# Point mutations in a minibinder against a Bifidobacterium tetratricopeptide repeat protein

Target, a tetratricopeptide repeat protein from Bifidobacterium: MRKATYKESAKFLDAYKGALKNSPDNPEVLASLGYVLLDRGQYAEAADTLDKAAANGADNPDVLFRAALARYKTKRPFQITLREAEKIIACIDSAIAMEPHPEYLFVKAELIKQLFERRFVRYRERSSDVLAQANSSGLSASDRADLESLLNG

Starting binder: SPSRSLRRALEIFEFRERVLLRLIAEAAASGGEESRERFETVREAAKDLRREKQRFLARNGLIDPSERVQ

In silico complex, binder last:
Amino acid sequence: MRKATYKESAKFLDAYKGALKNSPDNPEVLASLGYVLLDRGQYAEAADTLDKAAANGADNPDVLFRAALARYKTKRPFQITLREAEKIIACIDSAIAMEPHPEYLFVKAELIKQLFERRFVRYRERSSDVLAQANSSGLSASDRADLESLLNG
Amino acid sequence: SPSRSLRRALEIFEFRERVLLRLIAEAAASGGEESRERFETVREAAKDLRREKQRFLARNGLIDPSERVQ
Repeated sequence: MRKATYKESAKFLDAYKGALKNSPDNPEVLASLGYVLLDRGQYAEAADTLDKAAANGADNPDVLFRAALARYKTKRPFQITLREAEKIIACIDSAIAMEPHPEYLFVKAELIKQLFERRFVRYRERSSDVLAQANSSGLSASDRADLESLLNG
Repeated sequence: SPSRSLRRALEIFEFRERVLLRLIAEAAASGGEESRERFETVREAAKDLRREKQRFLARNGLIDPSERVQ
């Protein structure tokens, strides 16, 4: 849902990147740029930018969550190595440790399923157990549908 | 009421708006040609973001809380 056209979103890039010339580590500008990059489908740059925002003091766990989402979307799931998969999930775990939102738990469950269980590789947590945690934390059907769209879009 | 995902998307629009408004104020306080060009760039970006936010609200049947003021 959501997008400015590719041309319209270029103005956002110009604005935020311009600000970073004078203040290259500003965490709020980095986070805003990372969100725009994610919306544009520039997933690798989005992930790096969002990680930098977090490293420079962005204190919103959604920054870490969306960095992990961006890294997941950089390539097809079968192309993501198991070592990369562990790093992506560790990033979501950091977001969960800050605030255990049911949305973060749902996405973690889906990533365990897609990146480990569908490859017949055991992970230390089961997707079904993490999904149960998301559900008991109040994940609604409409939240689930929106998150499934986000992951597959 | 909107889903968590929709509420979070709106929060991101509002966060990005606040950052752009701050950048506008910073550019307005500075002098020189680079600052004027930066001011124009950020001002146009803020207009575009407001338009995108309104499209998002309309698509999802939502009303901008800031536009409920009288």

Nothing was measured in the laboratory: all structures were predicted, and each effect was judged from a computed assessment of the interface.

## Round 1: R8->Y

Binder R8, in helix 1, packed against target D62 and formed a salt bridge with target E103. The tyrosine mutant was expected to be a much weaker binder than the parent. Y8 hydrogen-bonded to target D62 and Y104, but the salt bridge was gone, and binder E52 came close to the like-charged target E8. A neutral ring was probably a poor substitute for a positive charge between acidic residues.

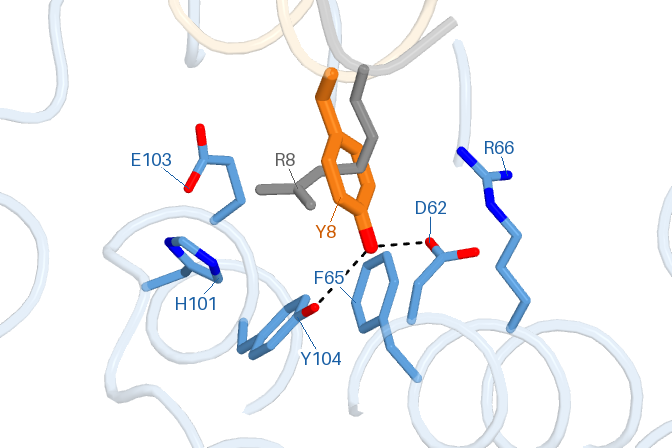
R8->Y near target D62, E103 and Y104, with the old side chain in gray, the new one in orange and target residues in blue. These views use one predicted model apiece and draw its polar contacts as dashes; only those that persist from model to model count as bonds in the text.

## Round 2: I12->L

In helix 1, binder I12 lay against target Y35 and R66. Leucine here was predicted to be highly damaging. It retained Y35 but lost R66, and binder R16 no longer packed against target S32. Since the two isomers are similarly hydrophobic, the site probably depended on the beta-branched shape of isoleucine.

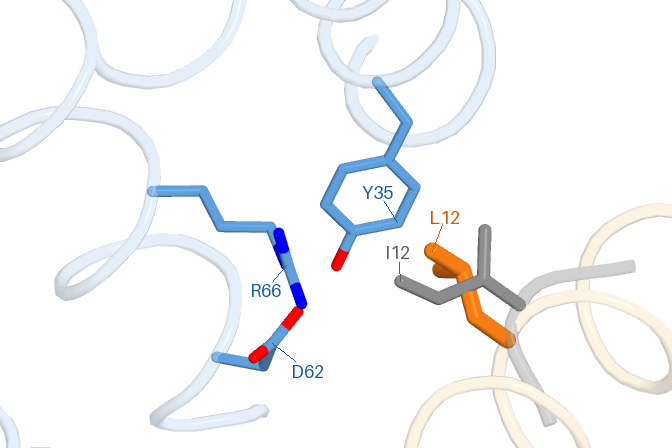
I12->L with target Y35, D62 and R66.

## Round 3: L23->Y

Binder L23, farther along helix 1, touched target A19. The tyrosine variant scored about level with the parent and was not adopted. Its ring packed against target G18, A19 and N22, with a hydrogen bond to the G18 backbone. Near the binder's N-terminus, R4 and S5 gave up some contact with target D143 and D146 and gained contacts with target E99, H101 and E103. These gains and losses may have offset each other.

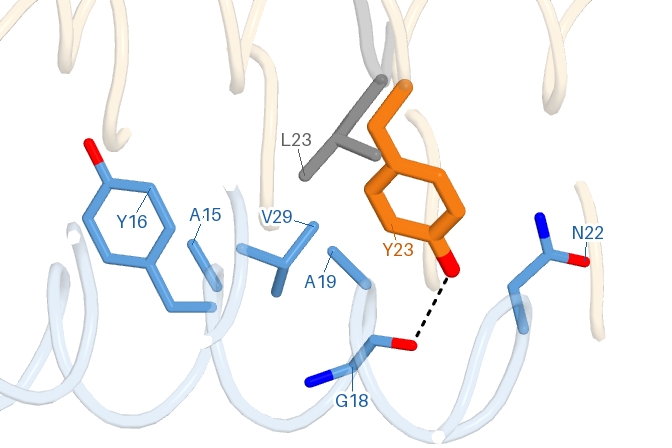
L23->Y with target G18, A19, N22 and their neighbors.

## Round 4: L49->Y

Binder L49, in helix 2, rested on target F12. Mutation to tyrosine was expected to reduce affinity sharply. The complex could not be modelled with confidence, so no new contacts could be assigned. The rigid, hydroxyl-bearing ring may have been hard to accommodate beside F12.

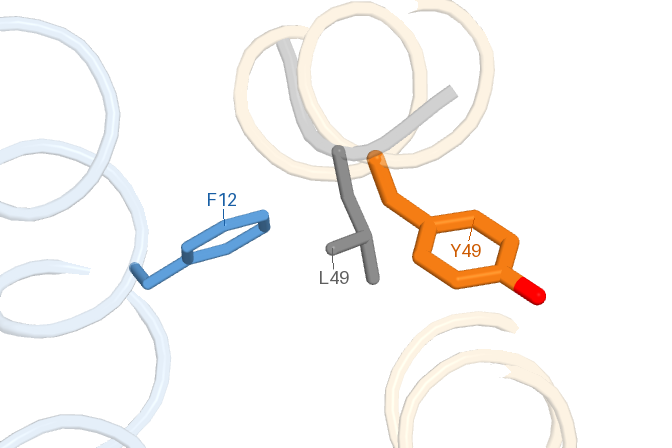
L49->Y with target F12.

## Round 5: L23->N

Asparagine replaced binder L23, the leucine that touched target A19. This variant scored far below the parent. N23 made no consistent contact with the target, the binder shifted, and its R4 and S5 lost contacts with target D143 and D146. A short polar side chain probably could not supply the nonpolar surface that either leucine or tyrosine offered to A19.

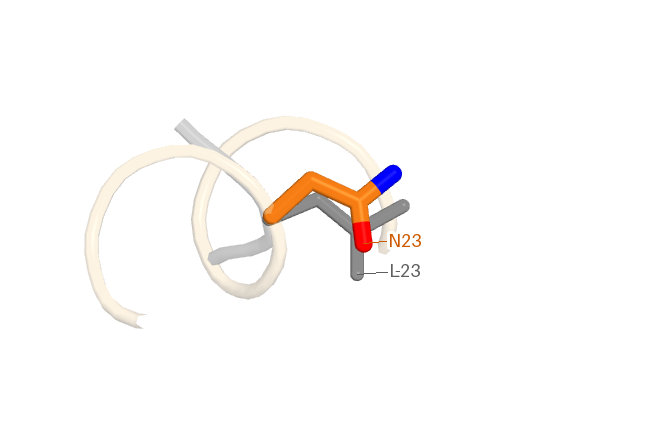
L23->N, with the old binder superimposed on the new pose and no target residue near enough to draw.

## Round 6: L23->V

The same binder leucine, in contact with target A19, was shortened to valine. A much weaker binder was predicted. V23 still touched A19, and binder S3 gained a hydrogen bond to target D143, so the contacts did not explain the drop. Taken with the tyrosine and asparagine variants, the result suggested a need for reach as well as nonpolar surface, although valine's lower helix propensity may also have contributed.

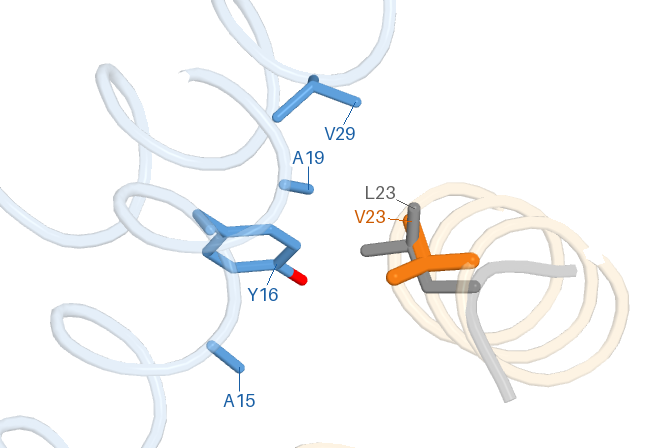
L23->V with target A15, Y16, A19 and V29.

## Round 7: R16->N

Binder R16, in helix 1, packed against target F12 and S32, while its backbone hydrogen-bonded to target Y16. Asparagine was expected to enhance affinity, and the mutant became the parent. N16 both packed against S32 and hydrogen-bonded to it. Binder V19 also reached S32, and binder L49 and E52 gained contact with target Y6, although the salt bridge from binder R55 to target E8 was lost. The compact amide probably suited the small serine and let both helices settle more closely onto the target.

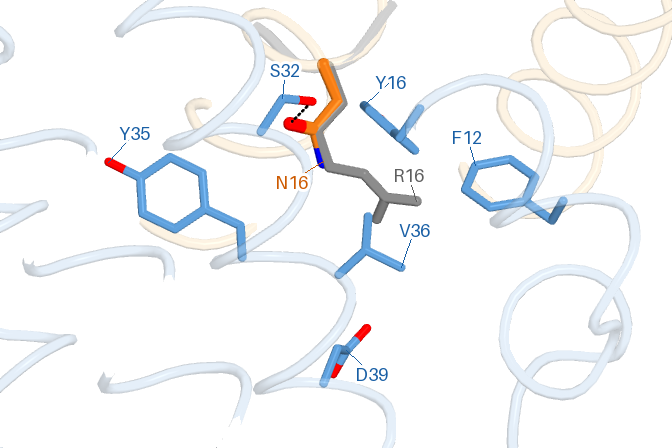
R16->N with target F12, Y16, S32 and nearby residues.

## Round 8: R38->E

Binder R38, in helix 2, only grazed target G18 and N22. Reversing its charge was predicted to be tolerated, with no clear gain, and the parent was retained. E38 brushed the same residues and target A19. Charge probably mattered little at such a marginal contact with uncharged partners.

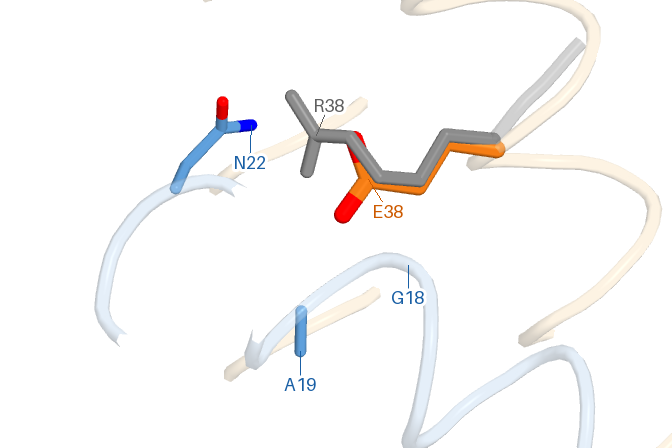
R38->E with target G18, A19 and N22.

## Round 9: S5->T

At the start of helix 1, binder S5 packed against target D146. The threonine mutant scored above the parent and replaced it, carrying N16 forward. T5 hydrogen-bonded to target D143 through both backbone and side chain, and packed against target D146 and L147. Binder S3 gained packing on target S142 and D143, and binder L6 on D146, while binder R4 lost its salt bridge to D143. Threonine's extra methyl group likely added nonpolar contact while keeping a hydroxyl available for the aspartate.

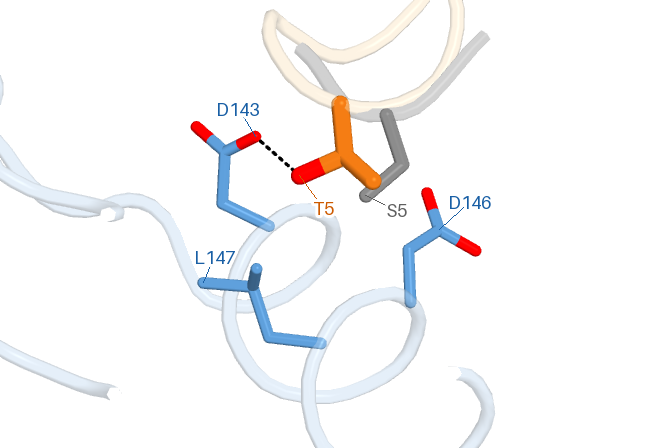
S5->T with target D143, D146 and L147.

## Round 10: F15->H

The ring of binder F15, in helix 1, lay across target E28, A31, S32 and Y35. Histidine was predicted to be damaging. H15 formed hydrogen bonds to S32 and the E28 backbone but lost A31, and binder S3 and T5 gave up some of their contacts around target D143. The new polar interactions apparently did not make up for the larger, more hydrophobic ring.

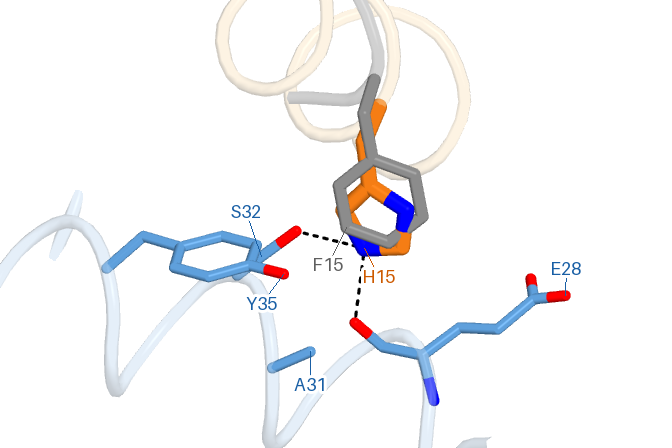
F15->H with target E28, A31, S32 and Y35.

## Round 11: L49->F

In the current parent, binder L49 touched both Y6 and F12 of the target. With phenylalanine, the design was expected to be a weaker binder. F49 kept both partners, but binder L6 moved from target D146 to target M1, and binder F13 gained contact with target A4 and Y6. As with tyrosine, a rigid ring may have fitted poorly here, altering how the binder sat.

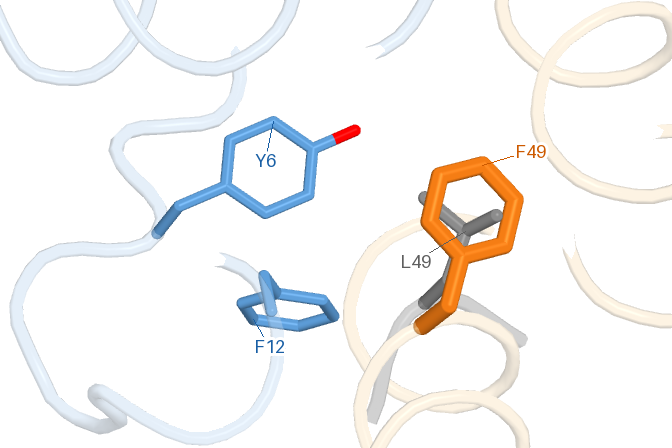
L49->F with target Y6 and F12.

## Round 12: V42->W

Binder V42, in helix 2, contacted target A15. The tryptophan variant scored below the parent. W42 packed against target A15 and A19 and hydrogen-bonded to the A15 backbone. At the other end of the interface, however, binder T5 lost its hydrogen bonds to target D143, and binder L6 left target D146. The bulky indole may have displaced the binder enough to outweigh its local gains.

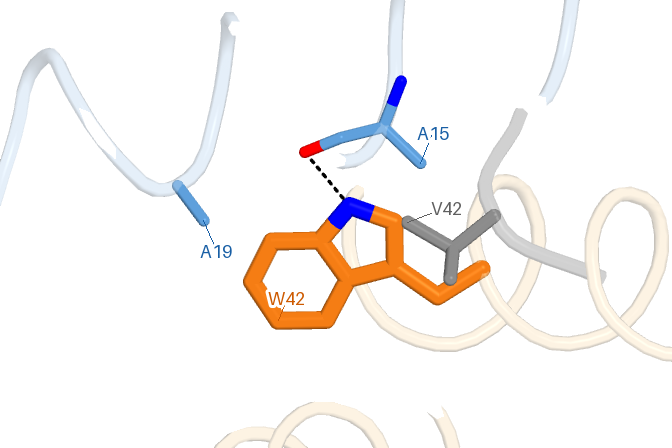
V42->W with target A15 and A19.

## Round 13: Q70->P

Binder Q70, in the C-terminal loop, had no persistent contact with the target. Proline was expected to leave affinity essentially unchanged and was not kept. P70 likewise stayed clear of the target, and at the end of the chain it presumably had no helix to disrupt.

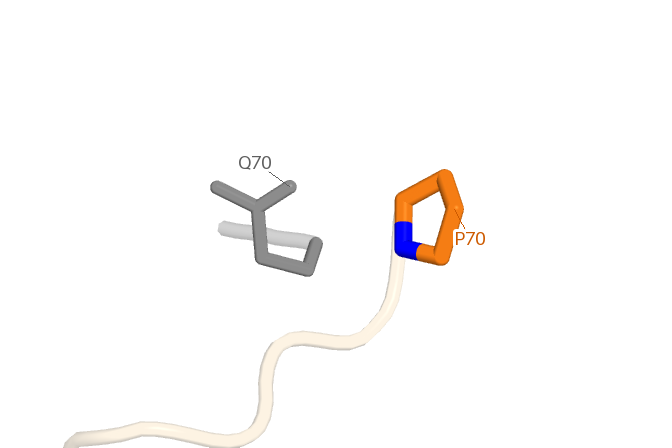
Q70->P, with the old binder superimposed on the new pose and no target residue near enough to draw.

## Round 14: N16->Q

Binder N16, which packed against and hydrogen-bonded to target S32, was lengthened to glutamine. The mutation was expected to reduce affinity. Q16 bonded to the S32 backbone instead, and neither it nor binder V19 packed against that serine. Binder S3 and L6 also lost contacts, although binder A45 and D48 gained interactions with target K11. The extra methylene probably carried the amide beyond its best position, consistent with asparagine also scoring above the longer arginine.

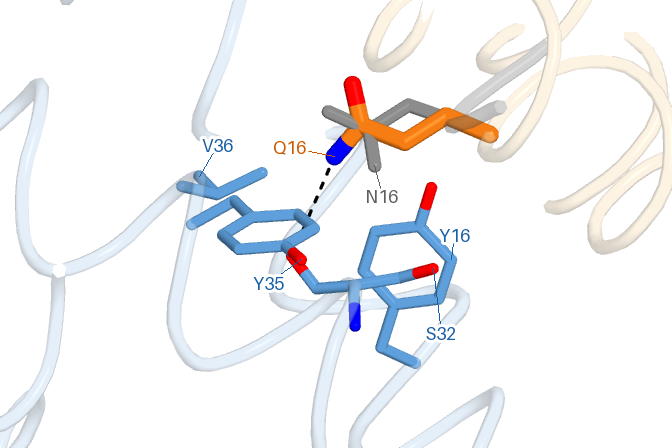
N16->Q with target Y16, S32, Y35 and V36.

## Round 15: T41->I

In helix 2, binder T41 lay against target D14 and A15. Isoleucine was predicted to be tolerated but brought no advantage, so threonine stayed. I41 touched the same residues, suggesting that either beta-branched side chain could serve and that the hydroxyl was dispensable.

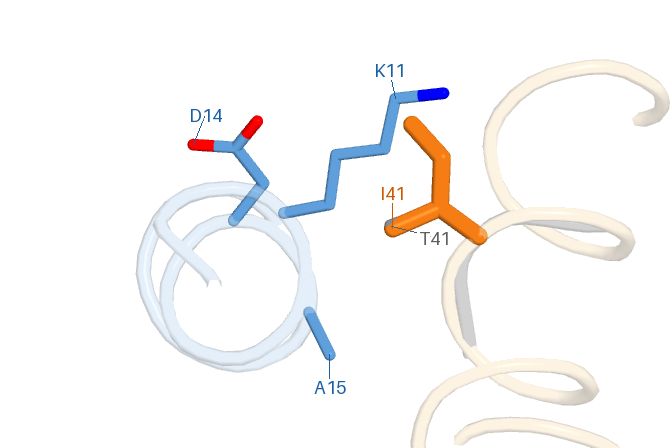
T41->I with target K11, D14 and A15.

## Round 16: N16->F

Phenylalanine was substituted for binder N16, the hydrogen-bonding partner of target S32. The effect was predicted to be severely damaging. No reliable binding pose emerged, leaving the contacts unknown. A bulky ring with no hydrogen-bonding group was probably ill suited to a site that had favored a short amide.

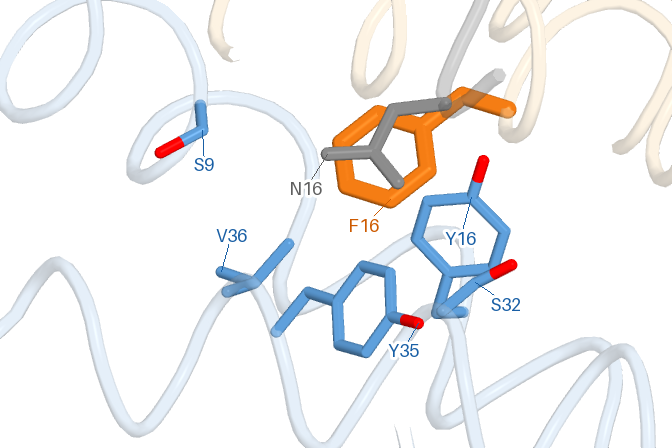
N16->F with target Y16, S32, Y35 and nearby residues.

## Round 17: L49->R

Binder L49, packed against target Y6 and F12, was changed to arginine. The variant scored about the same as the parent and was not carried forward. R49 exchanged those aromatic partners for packing on target V36 and a salt bridge with target D39. Binder E52 left Y6 and paired with target R40, while binder N16 lost its packing on target S32. Unlike the rigid rings tried here, flexible arginine could apparently reach alternative partners that compensated for the losses.

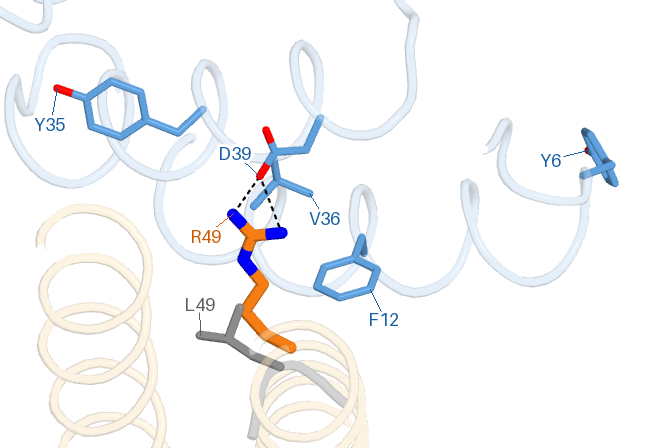
L49->R with target Y6, F12, Y35, V36 and D39.

## Round 18: R4->K

Binder R4, at the start of helix 1, packed against target P102 and E103. It also hydrogen-bonded to the backbone of target G138 and, through its own backbone, to target D143. No appreciable change in affinity was expected with lysine, and the parent was kept. K4 reproduced all these contacts, suggesting that either long, basic side chain was sufficient.

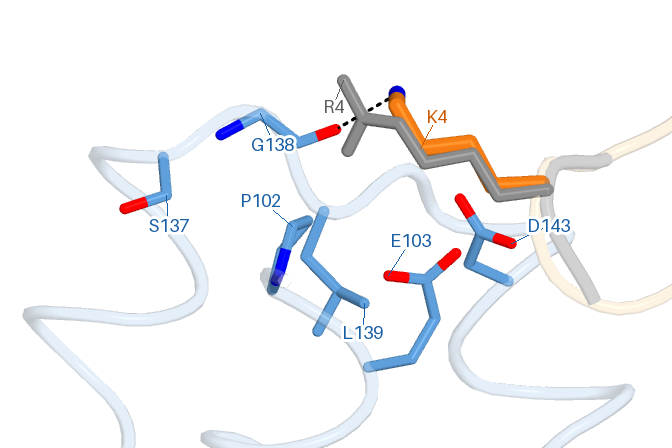
R4->K with target P102, E103, G138, D143 and their neighbors.

## Final design: R16->N and S5->T

The best design combined the mutations from rounds 7 and 9. It had a confidently predicted interface and was expected to be a stronger binder than the starting design.

Final binder: SPSRTLRRALEIFEFNERVLLRLIAEAAASGGEESRERFETVREAAKDLRREKQRFLARNGLIDPSERVQ

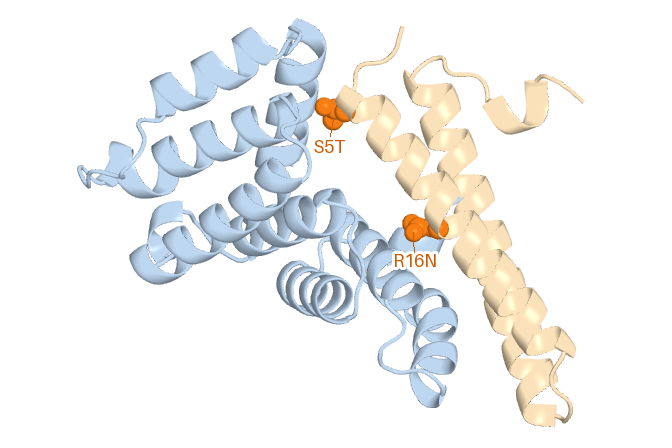
The final complex, with the target in pale blue, the binder in pale orange and the side chains that differ from the start as orange spheres.

## What the predictions favored against this target

Binder helix 1 carried most of the modelled interface. At its start, the predictions favored threonine over serine at position 5, with a hydroxyl for target D143 and added packing on target L147. Either arginine or lysine served at position 4. Position 8 favored arginine over tyrosine near the acidic target D62 and E103; in the final model it packed against D62 and hydrogen-bonded to target H101.

Farther along, shape and size appeared decisive. The predictions favored isoleucine at binder position 12 against target Y35 and R66, phenylalanine at 15 across target E28, A31, S32 and Y35, and the short amide of asparagine at 16 beside target S32. Position 23 suited a side chain with reach and nonpolar surface, leucine or tyrosine, against target A19.

On binder helix 2, compact valine was preferred to tryptophan at position 42, next to target A15. Position 49 accepted leucine against target Y6 and F12, or arginine reaching target D39. Binder positions 38, 41 and 70 were indifferent to the single mutation tried at each.

The predictions disfavored aromatic rings at binder positions 8, 16, 42 and 49, longer side chains at 16, shorter ones at 23, leucine at 12 and histidine at 15. A new hydrogen bond was not enough on its own: Y8, H15 and W42 each added hydrogen bonding, yet each scored below its parent as contacts were lost locally or elsewhere in the interface.